# Side-chain replacements in a minibinder against a DUF2383 protein

The target is a DUF2383 domain-containing protein from Latilactobacillus.

Target sequence: MPIQATTVPTTEYVIKLNRLLEKFVVFETVFDEYAQTCRNISLGKCLVNENLETLKLYFEQNLTVLRQFVAQAGSVEPPIVFEQINQELQNALADYVVATETMVDSLEGDELTVYQRIILGRSEQTVQRQRINQVLQAISKVSF

Starting binder sequence: DFFYFLRKLIKNIKNYKEFWELMLFFLEKLVENDDDDDDELIDAFEELLEEFYKHRDDPDFYSQ

Modelled complex:
């Protein structure tokens, strides 16, 4: 028996976090495409079905899935050595969700103002992604 | 074969609505599936993006 039989072993935890990162990249790519669509709308380059109402509908659906993803990430029990680092990961993911919620709520009104608010929200998502990257780097240094 | 049919759907997307419906499906599958299929799901997602980019400037793709 591992001496940490009641917690996830360090190796297994790192593997789960790497799998989370792979899935998180997919969400990041989706939100990059939303930002590009908002830019096109603000520049008057949008095609017939690229409008704020349609975009908000799709964005809300993807936000629902993001919340489920973050909840699943929060269910991973860390080994004791990583409890503080895991809390920082969960805080960054929660703040990423809040940034995304603000972006969805911004998809109304003047198209240039909407794009400006989307860019601010993407910037906040980027801050949280950098916090997540720092968590993974910290774990990597301990695991070697 | 699930991934065979999934790739057939990707190659046959007809419009912007179908693109976003497949995006949602991919995100749902990534969250609901165990980790054994993640690499193949992510590869298929990248194929969806490549297929979408072929249609990016086609007005007919957005005309539903």
């Amino acid at each position: 028996m591992p001496i940490q039989a009641t917690t996830v072993p360090t190796t297994e935890y790192v593997i789960k976090l790497n799998r989370l990162l792979e899935k998180f990249v997919v969400f990041e790519t989706v939100f990059d495409e939303y930002a590009q669509t908002c830019r096109n709308i603000s520049l008057g380059k949008c095609l017939v079905n690229e409008n704020l109402e349609t975009l908000k509908l799709y964005f809300e659906q993807n936000l629902t899935v993001l919340r489920q993803f973050v909840a699943q990430a929060g269910s991973v029990e860390p080994p004791i050595v990583f409890e503080q680092i895991n809390q920082e990961l969960q805080n960054a993911l929660a703040d990423y969700v809040v940034a995304t919620e603000t972006m969805v709520d911004s998809l109304e009104g003047d198209e240039l103002t909407v794009y400006q608010r989307i860019i601010l929200g993407r910037s906040e998502q980027t801050v949280q992604r950098q916090r997540i990257n720092q968590v993974l780097q910290a774990i990597s240094k301990v695991s070697f | 074969d699930f991934f065979y049919f999934l790739r057939k759907l990707i190659k046959n997307i007809k419009n912007y609505k179908e693109f976003w419906e497949l995006m949602l499906f991919f995100l749902e599958k990534l969250v609901e599936n165990d980790d054994d299929d993640d690499d193949e799901l992510i590869d298929a997602f990248e194929e969806l993006l490549e297929e979408f980019y072929k249609h990016r400037d086609d007005p007919d793709f957005y005309s539903q």

All structures and outcomes here come from computed predictions rather than measurements of binding.

## The central helical face and its margins

The first candidate, W20F/F45L, has lower predicted affinity than the starting binder, which remains the working design. Binder F20 keeps the tryptophan's packing against target Y34 and Y58 and adds T37 and L55. In helix 3, binder F45 spans target V26, T29 and V30, whereas leucine reaches only V26. Reduced nonpolar coverage may contribute, but neither replacement is tested alone.

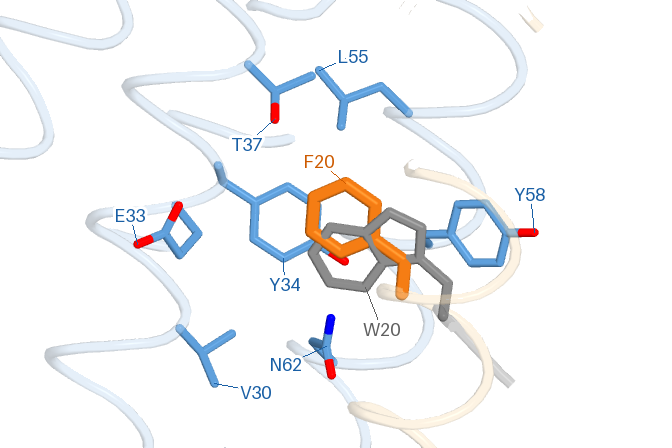
W20F near target Y34, T37, L55 and Y58, with the old side chain gray, the new one orange and target residues blue. In every panel, a dashed line is a polar contact in that particular model; the discussion ignores those that don't recur across predictions.

The Y16L/L27D candidate's predicted grip is far looser than before. Originally, binder Y16 lies against target E50, and binder L27 against target F27, V30, N62 and V65. The candidate cannot be placed reliably, so its contacts are unknown. Burying aspartate's charge among mostly nonpolar neighbours is a plausible cost, although Y16L may also matter.

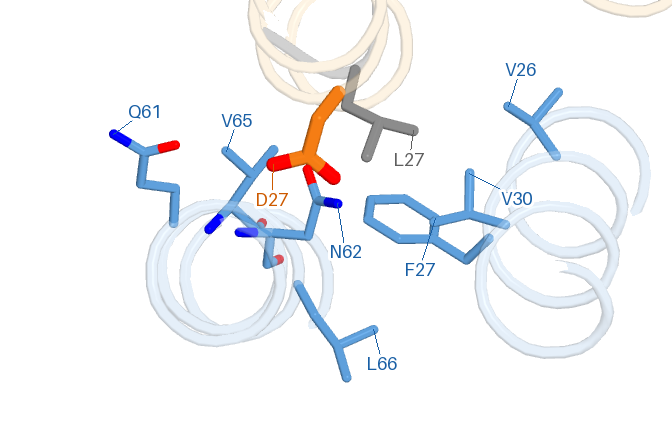
L27D laid onto the earlier design's pose, beside target F27, V30, N62 and V65.

With L27T, the modelled interaction gains greatly in strength, and this candidate becomes the working design. The helix 2 threonine gives up leucine's contacts with target V30 and V65, stays against F27 and forms a hydrogen bond to N62. This site appears to suit a small, uncharged side chain that can pair with the asparagine amide.

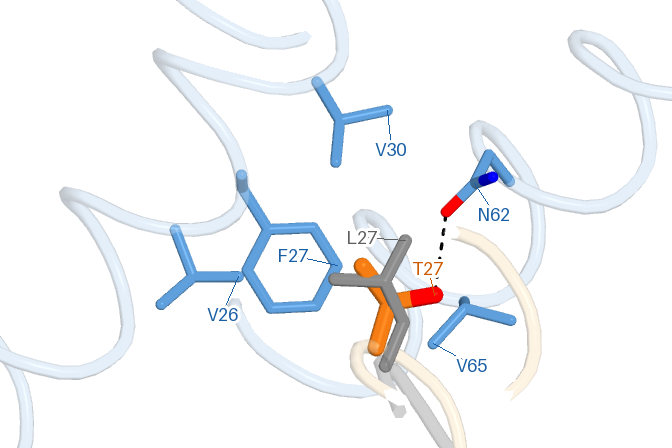
L27T among target V26, F27, V30, N62 and V65.

The binder with I42A is a weaker predicted hit than the working design. Binder I42 rests on target E22, while alanine finds no lasting partner, and binder D38 also loses its packing against target R19 and K23. Isoleucine's bulk probably supports this stretch of helix 3, since even a glutamate offers methylene groups to pack against.

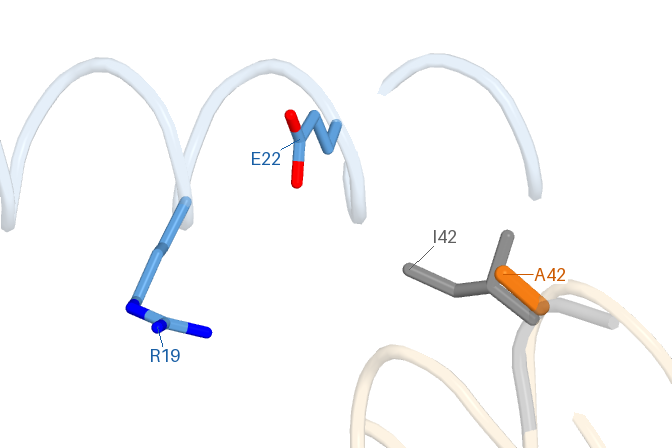
I42A opposite target R19 and E22.

## Around target E33 and Y58

With Y16K/M23Q, the binder is predicted to grip better, and both replacements join L27T in the working design. Before the change, binder Y16 hydrogen-bonds to target T37 and touches V48 and L55. Lysine keeps a bond to T37 and adds salt bridges to target E33 and E50. Binder Q23 preserves methionine's contact with target V30 and hydrogen-bonds to E33, as binder W20 now does, although binder R56 loses its bridge to that glutamate. Positive charge and hydrogen-bond donors plausibly complement this acidic patch, but the credit cannot be divided between the replacements.

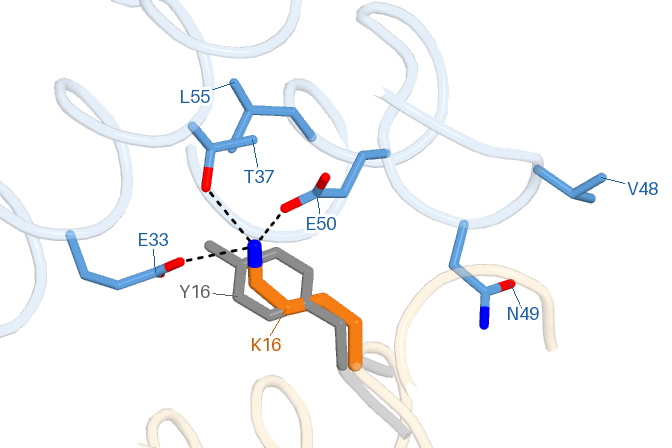
Y16K beside target E33, T37, V48 and E50.

Candidate W20N has far lower predicted affinity than the working design. Binder W20 lies against target Y34, T37, T54, L55 and Y58 and donates a hydrogen bond to E33. Asparagine retains only the Y58 contact, and binder K16, K17 and E21 lose interactions too. The broad indole ring seems to anchor this end of helix 2.

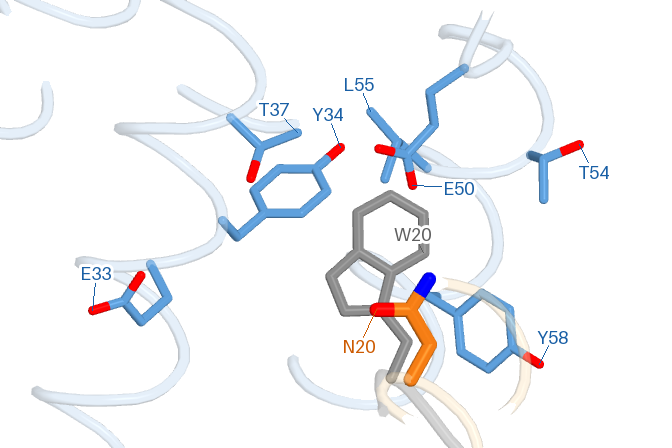
W20N surrounded by target E33, Y34, T37, T54, L55 and Y58.

## Along binder helices 2 and 3

The L49I candidate roughly keeps the working design's modelled strength and is not carried forward. Either isomer packs against target T29, suggesting that this helix 3 position tolerates different branching. Contacts from binder K17 to target Y58 and from binder V31 to target Q68 disappear without evident cost.

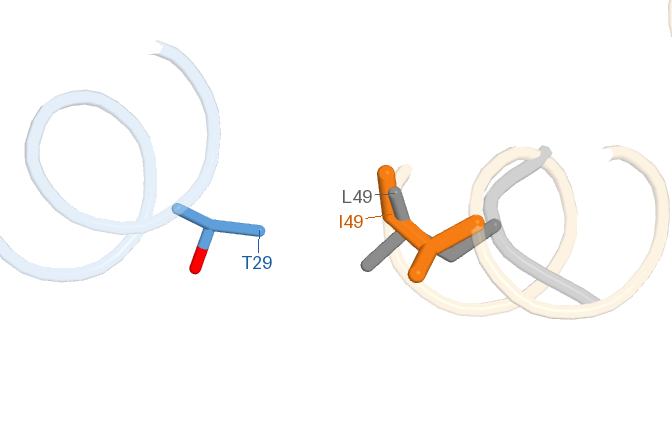
L49I next to target T29.

The L30W/V31Y binder is predicted to be a far weaker hit. In the working design, L30 covers target K23 and V26, while binder V31 nestles among target F27, V65, Q68 and F69. Their backbones also hydrogen-bond to target K23 and Q72, respectively. No dependable bound arrangement emerges for the candidate, so crowding by one or both aromatic rings is only an inference.

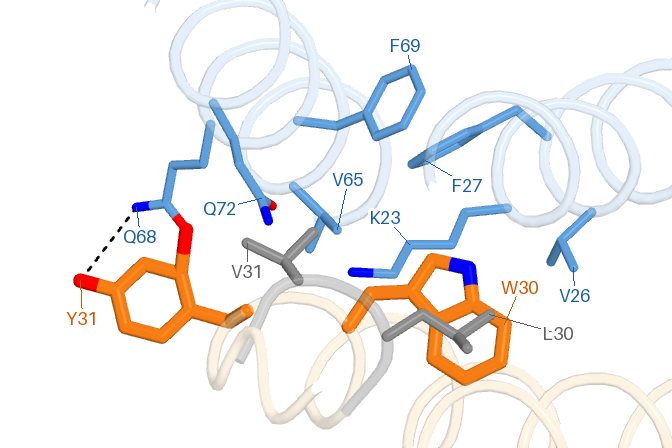
L30W and V31Y with target K23, V26, F27, V65, Q68, F69 and Q72.

With E21D, the binder is expected to grip about the same, and E21 stays. Aspartate, like glutamate, both touches and hydrogen-bonds to target Y58, although binder K17 loses contact with that tyrosine. A carboxylate apparently reaches its partner at either chain length.

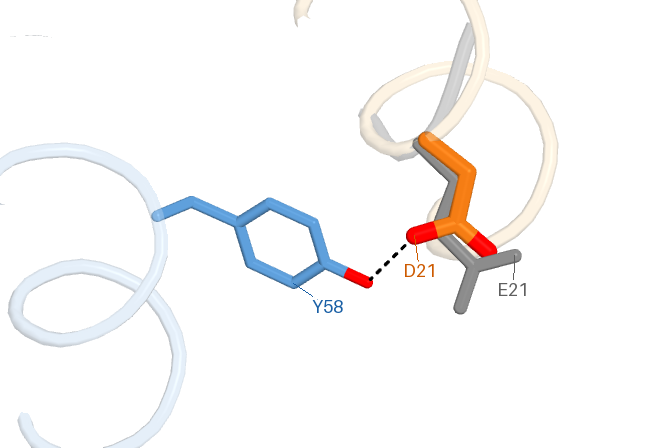
E21D alongside target Y58.

Candidate T27V has far lower computed affinity than the working design. Valine resembles threonine in shape but carries a methyl in place of the hydroxyl. It stays against target F27 and picks up V65, yet loses both packing and hydrogen bonding with N62. Binder Q23 gains a bond to that asparagine without rescuing the result. The comparison suggests that threonine's advantage depends on its hydroxyl, and that small size alone is insufficient.

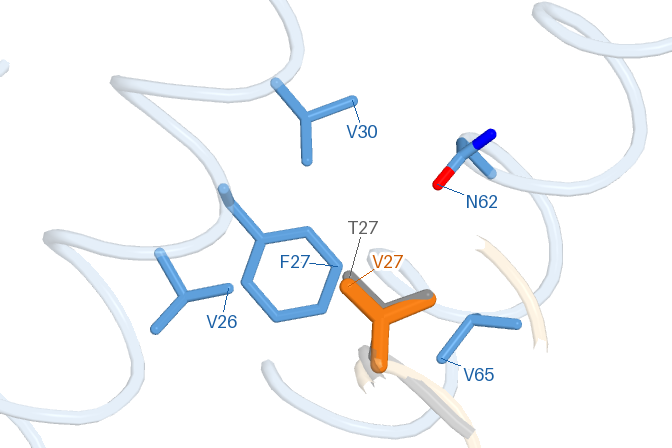
T27V near target F27, N62 and V65.

## The charged edge and the region around target V65

The modelled interaction of D35V/D38P loses strength against the working design. Each binder aspartate forms a salt bridge with target K23, and D38 also leans on target R19. Valine makes no persistent contact, and proline merely touches K23. Lost charge pairing is a likely cause, though proline may also disturb helix 3.

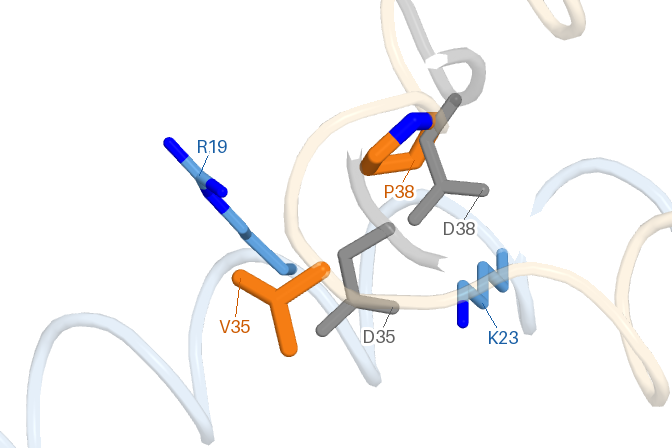
D35V and D38P facing target R19 and K23.

The T27W/P59V candidate's predicted hold is far looser than before. Tryptophan keeps contact with target F27 and N62 and extends to V65, L66 and F69, but its hydrogen bond goes to the backbone of N62. Binder V59 settles against target L47, which proline only grazes. Meanwhile, binder K16 and W20 lose their polar links to target E33. The large ring may shift helix 2, although its effect is not isolated from P59V.

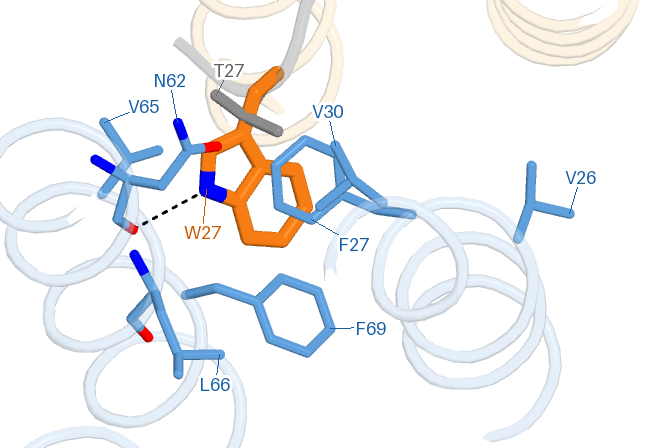
T27W amid target F27, N62, V65, L66 and F69.

With D38E/Q64T, the interaction keeps about the same predicted strength, and neither replacement is retained. The longer acid moves its salt bridge from target K23 to R19 and approaches the like charge of E22, so gains and costs may cancel. Binder position 64 bonds to target N49 through the backbone, which threonine does just as glutamine does.

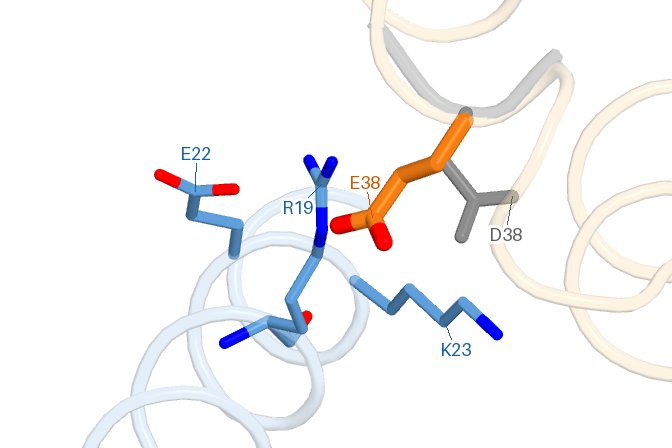
D38E beside target R19, E22 and K23.

The E28Q binder is a comparable hit in the predictions, leaving the working design unchanged. Binder E28 rests against target V65, whereas glutamine only brushes it. Neither the charge nor this packing appears to contribute much.

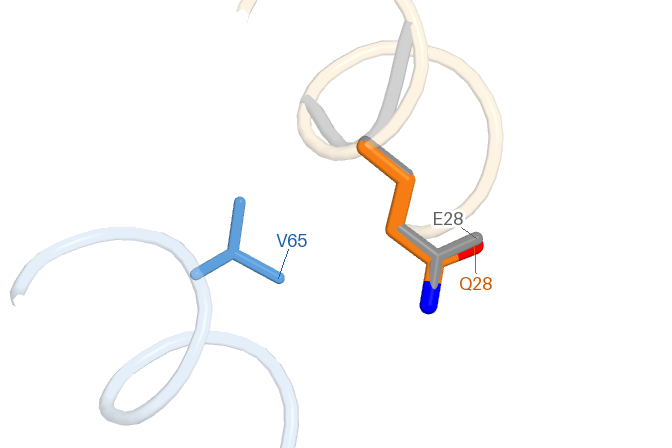
E28Q next to target V65.

## The target loop and neighbouring helices

With W20N/S63W, the binder is predicted to grip far worse. Binder W63 extends serine's contact with target L47 to V48, but binder N20 again keeps only target Y58 from the partners of W20. Since W20N alone has a similar outcome, extra loop packing seems unable to make up for the missing indole.

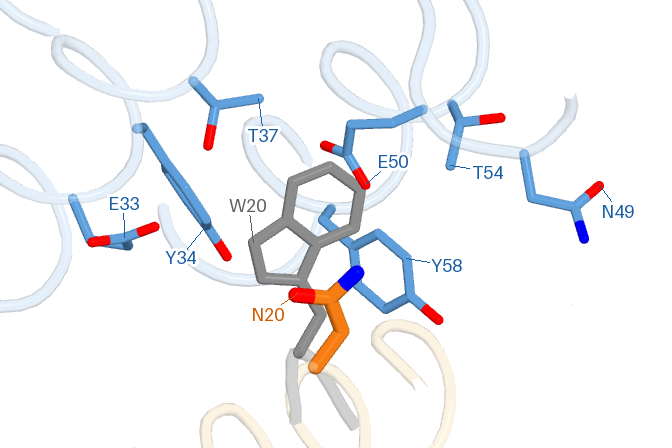
W20N with target E33, Y34, T37, T54 and Y58.

Candidate Q23M/Y62D has lower predicted affinity than the working design. Methionine touches target V30, E33 and Y34 but lacks glutamine's hydrogen bond to E33, and binder K16 and W20 also lose their polar links to that residue. Binder Y62 lies on target L47 and E50, whereas aspartate gives up that packing and brings a negative charge near E50. Either the disrupted network or the unfavorable loop contact could be responsible.

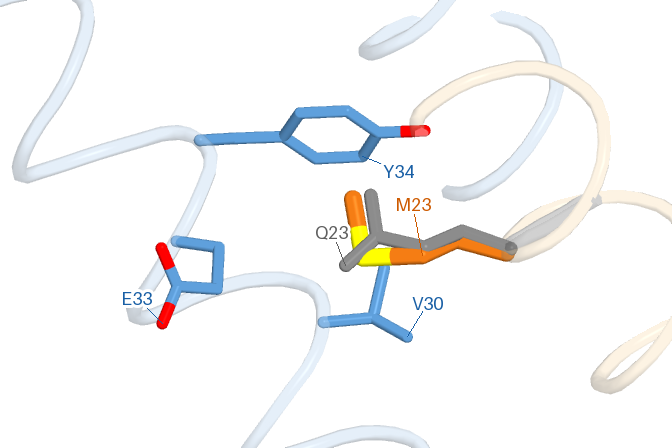
Q23M near target V30, E33 and Y34.

The W20Y/Q23I candidate's modelled grip is far looser than the working design's. Tyrosine keeps tryptophan's packing against target Y34, L55 and Y58 and hydrogen-bonds to T37, but misses T54. Isoleucine, like glutamine, touches target V30. Neither new residue hydrogen-bonds to target E33, which suggests that the remaining packing cannot replace those bonds, though each replacement's share is unknown.

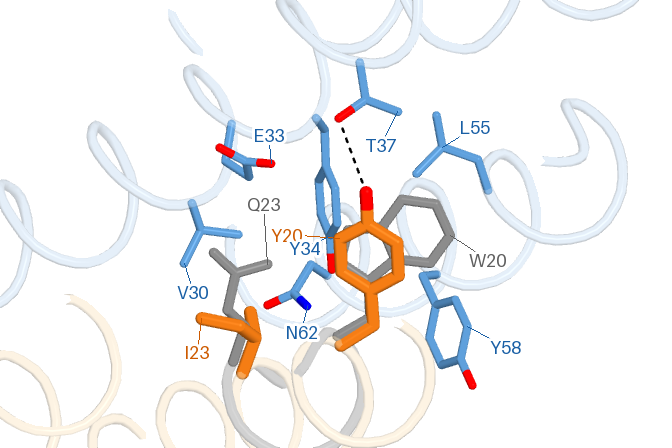
W20Y and Q23I among target V30, E33, Y34, T37, L55 and Y58.

## The interface as a whole

The best design carries Y16K/M23Q/L27T. It has a confidently modelled interface and is predicted to bind far better than the starting binder.

Final binder sequence: DFFYFLRKLIKNIKNKKEFWELQLFFTEKLVENDDDDDDELIDAFEELLEEFYKHRDDPDFYSQ

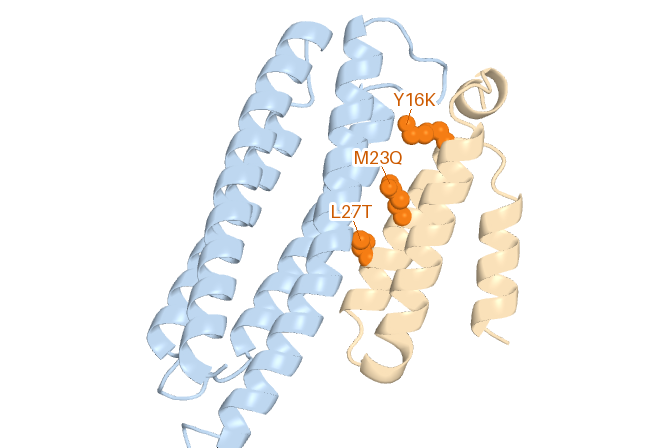
The final complex, with the target pale blue, the binder pale orange and the side chains of Y16K/M23Q/L27T as orange spheres.

The predictions favor a binder whose helix 2 combines packing with well-placed polar groups. The clearest preferences are threonine at position 27, offering a hydroxyl to target N62, and tryptophan at position 20, covering the surface around target Y34 and Y58. Binder K16 and Q23 are favored as a pair, supplying charge and hydrogen bonds to the patch around target E33 and E50.

In support, the predictions prefer isoleucine to alanine at binder position 42. Less direct evidence, from paired replacements, favors keeping the binder's aliphatic L30 and V31, aromatic F45 and Y62, and acids at 35 and 38 facing target K23 and R19. Conservative changes at binder positions 21, 28, 38, 49 and 64 make little predicted difference. The changes to avoid are shrinking binder W20 or I42, placing a purely nonpolar side chain at 27 and, probably, putting bulk or charge there, enlarging both 30 and 31, removing the donors to target E33 or setting an acid beside target E50.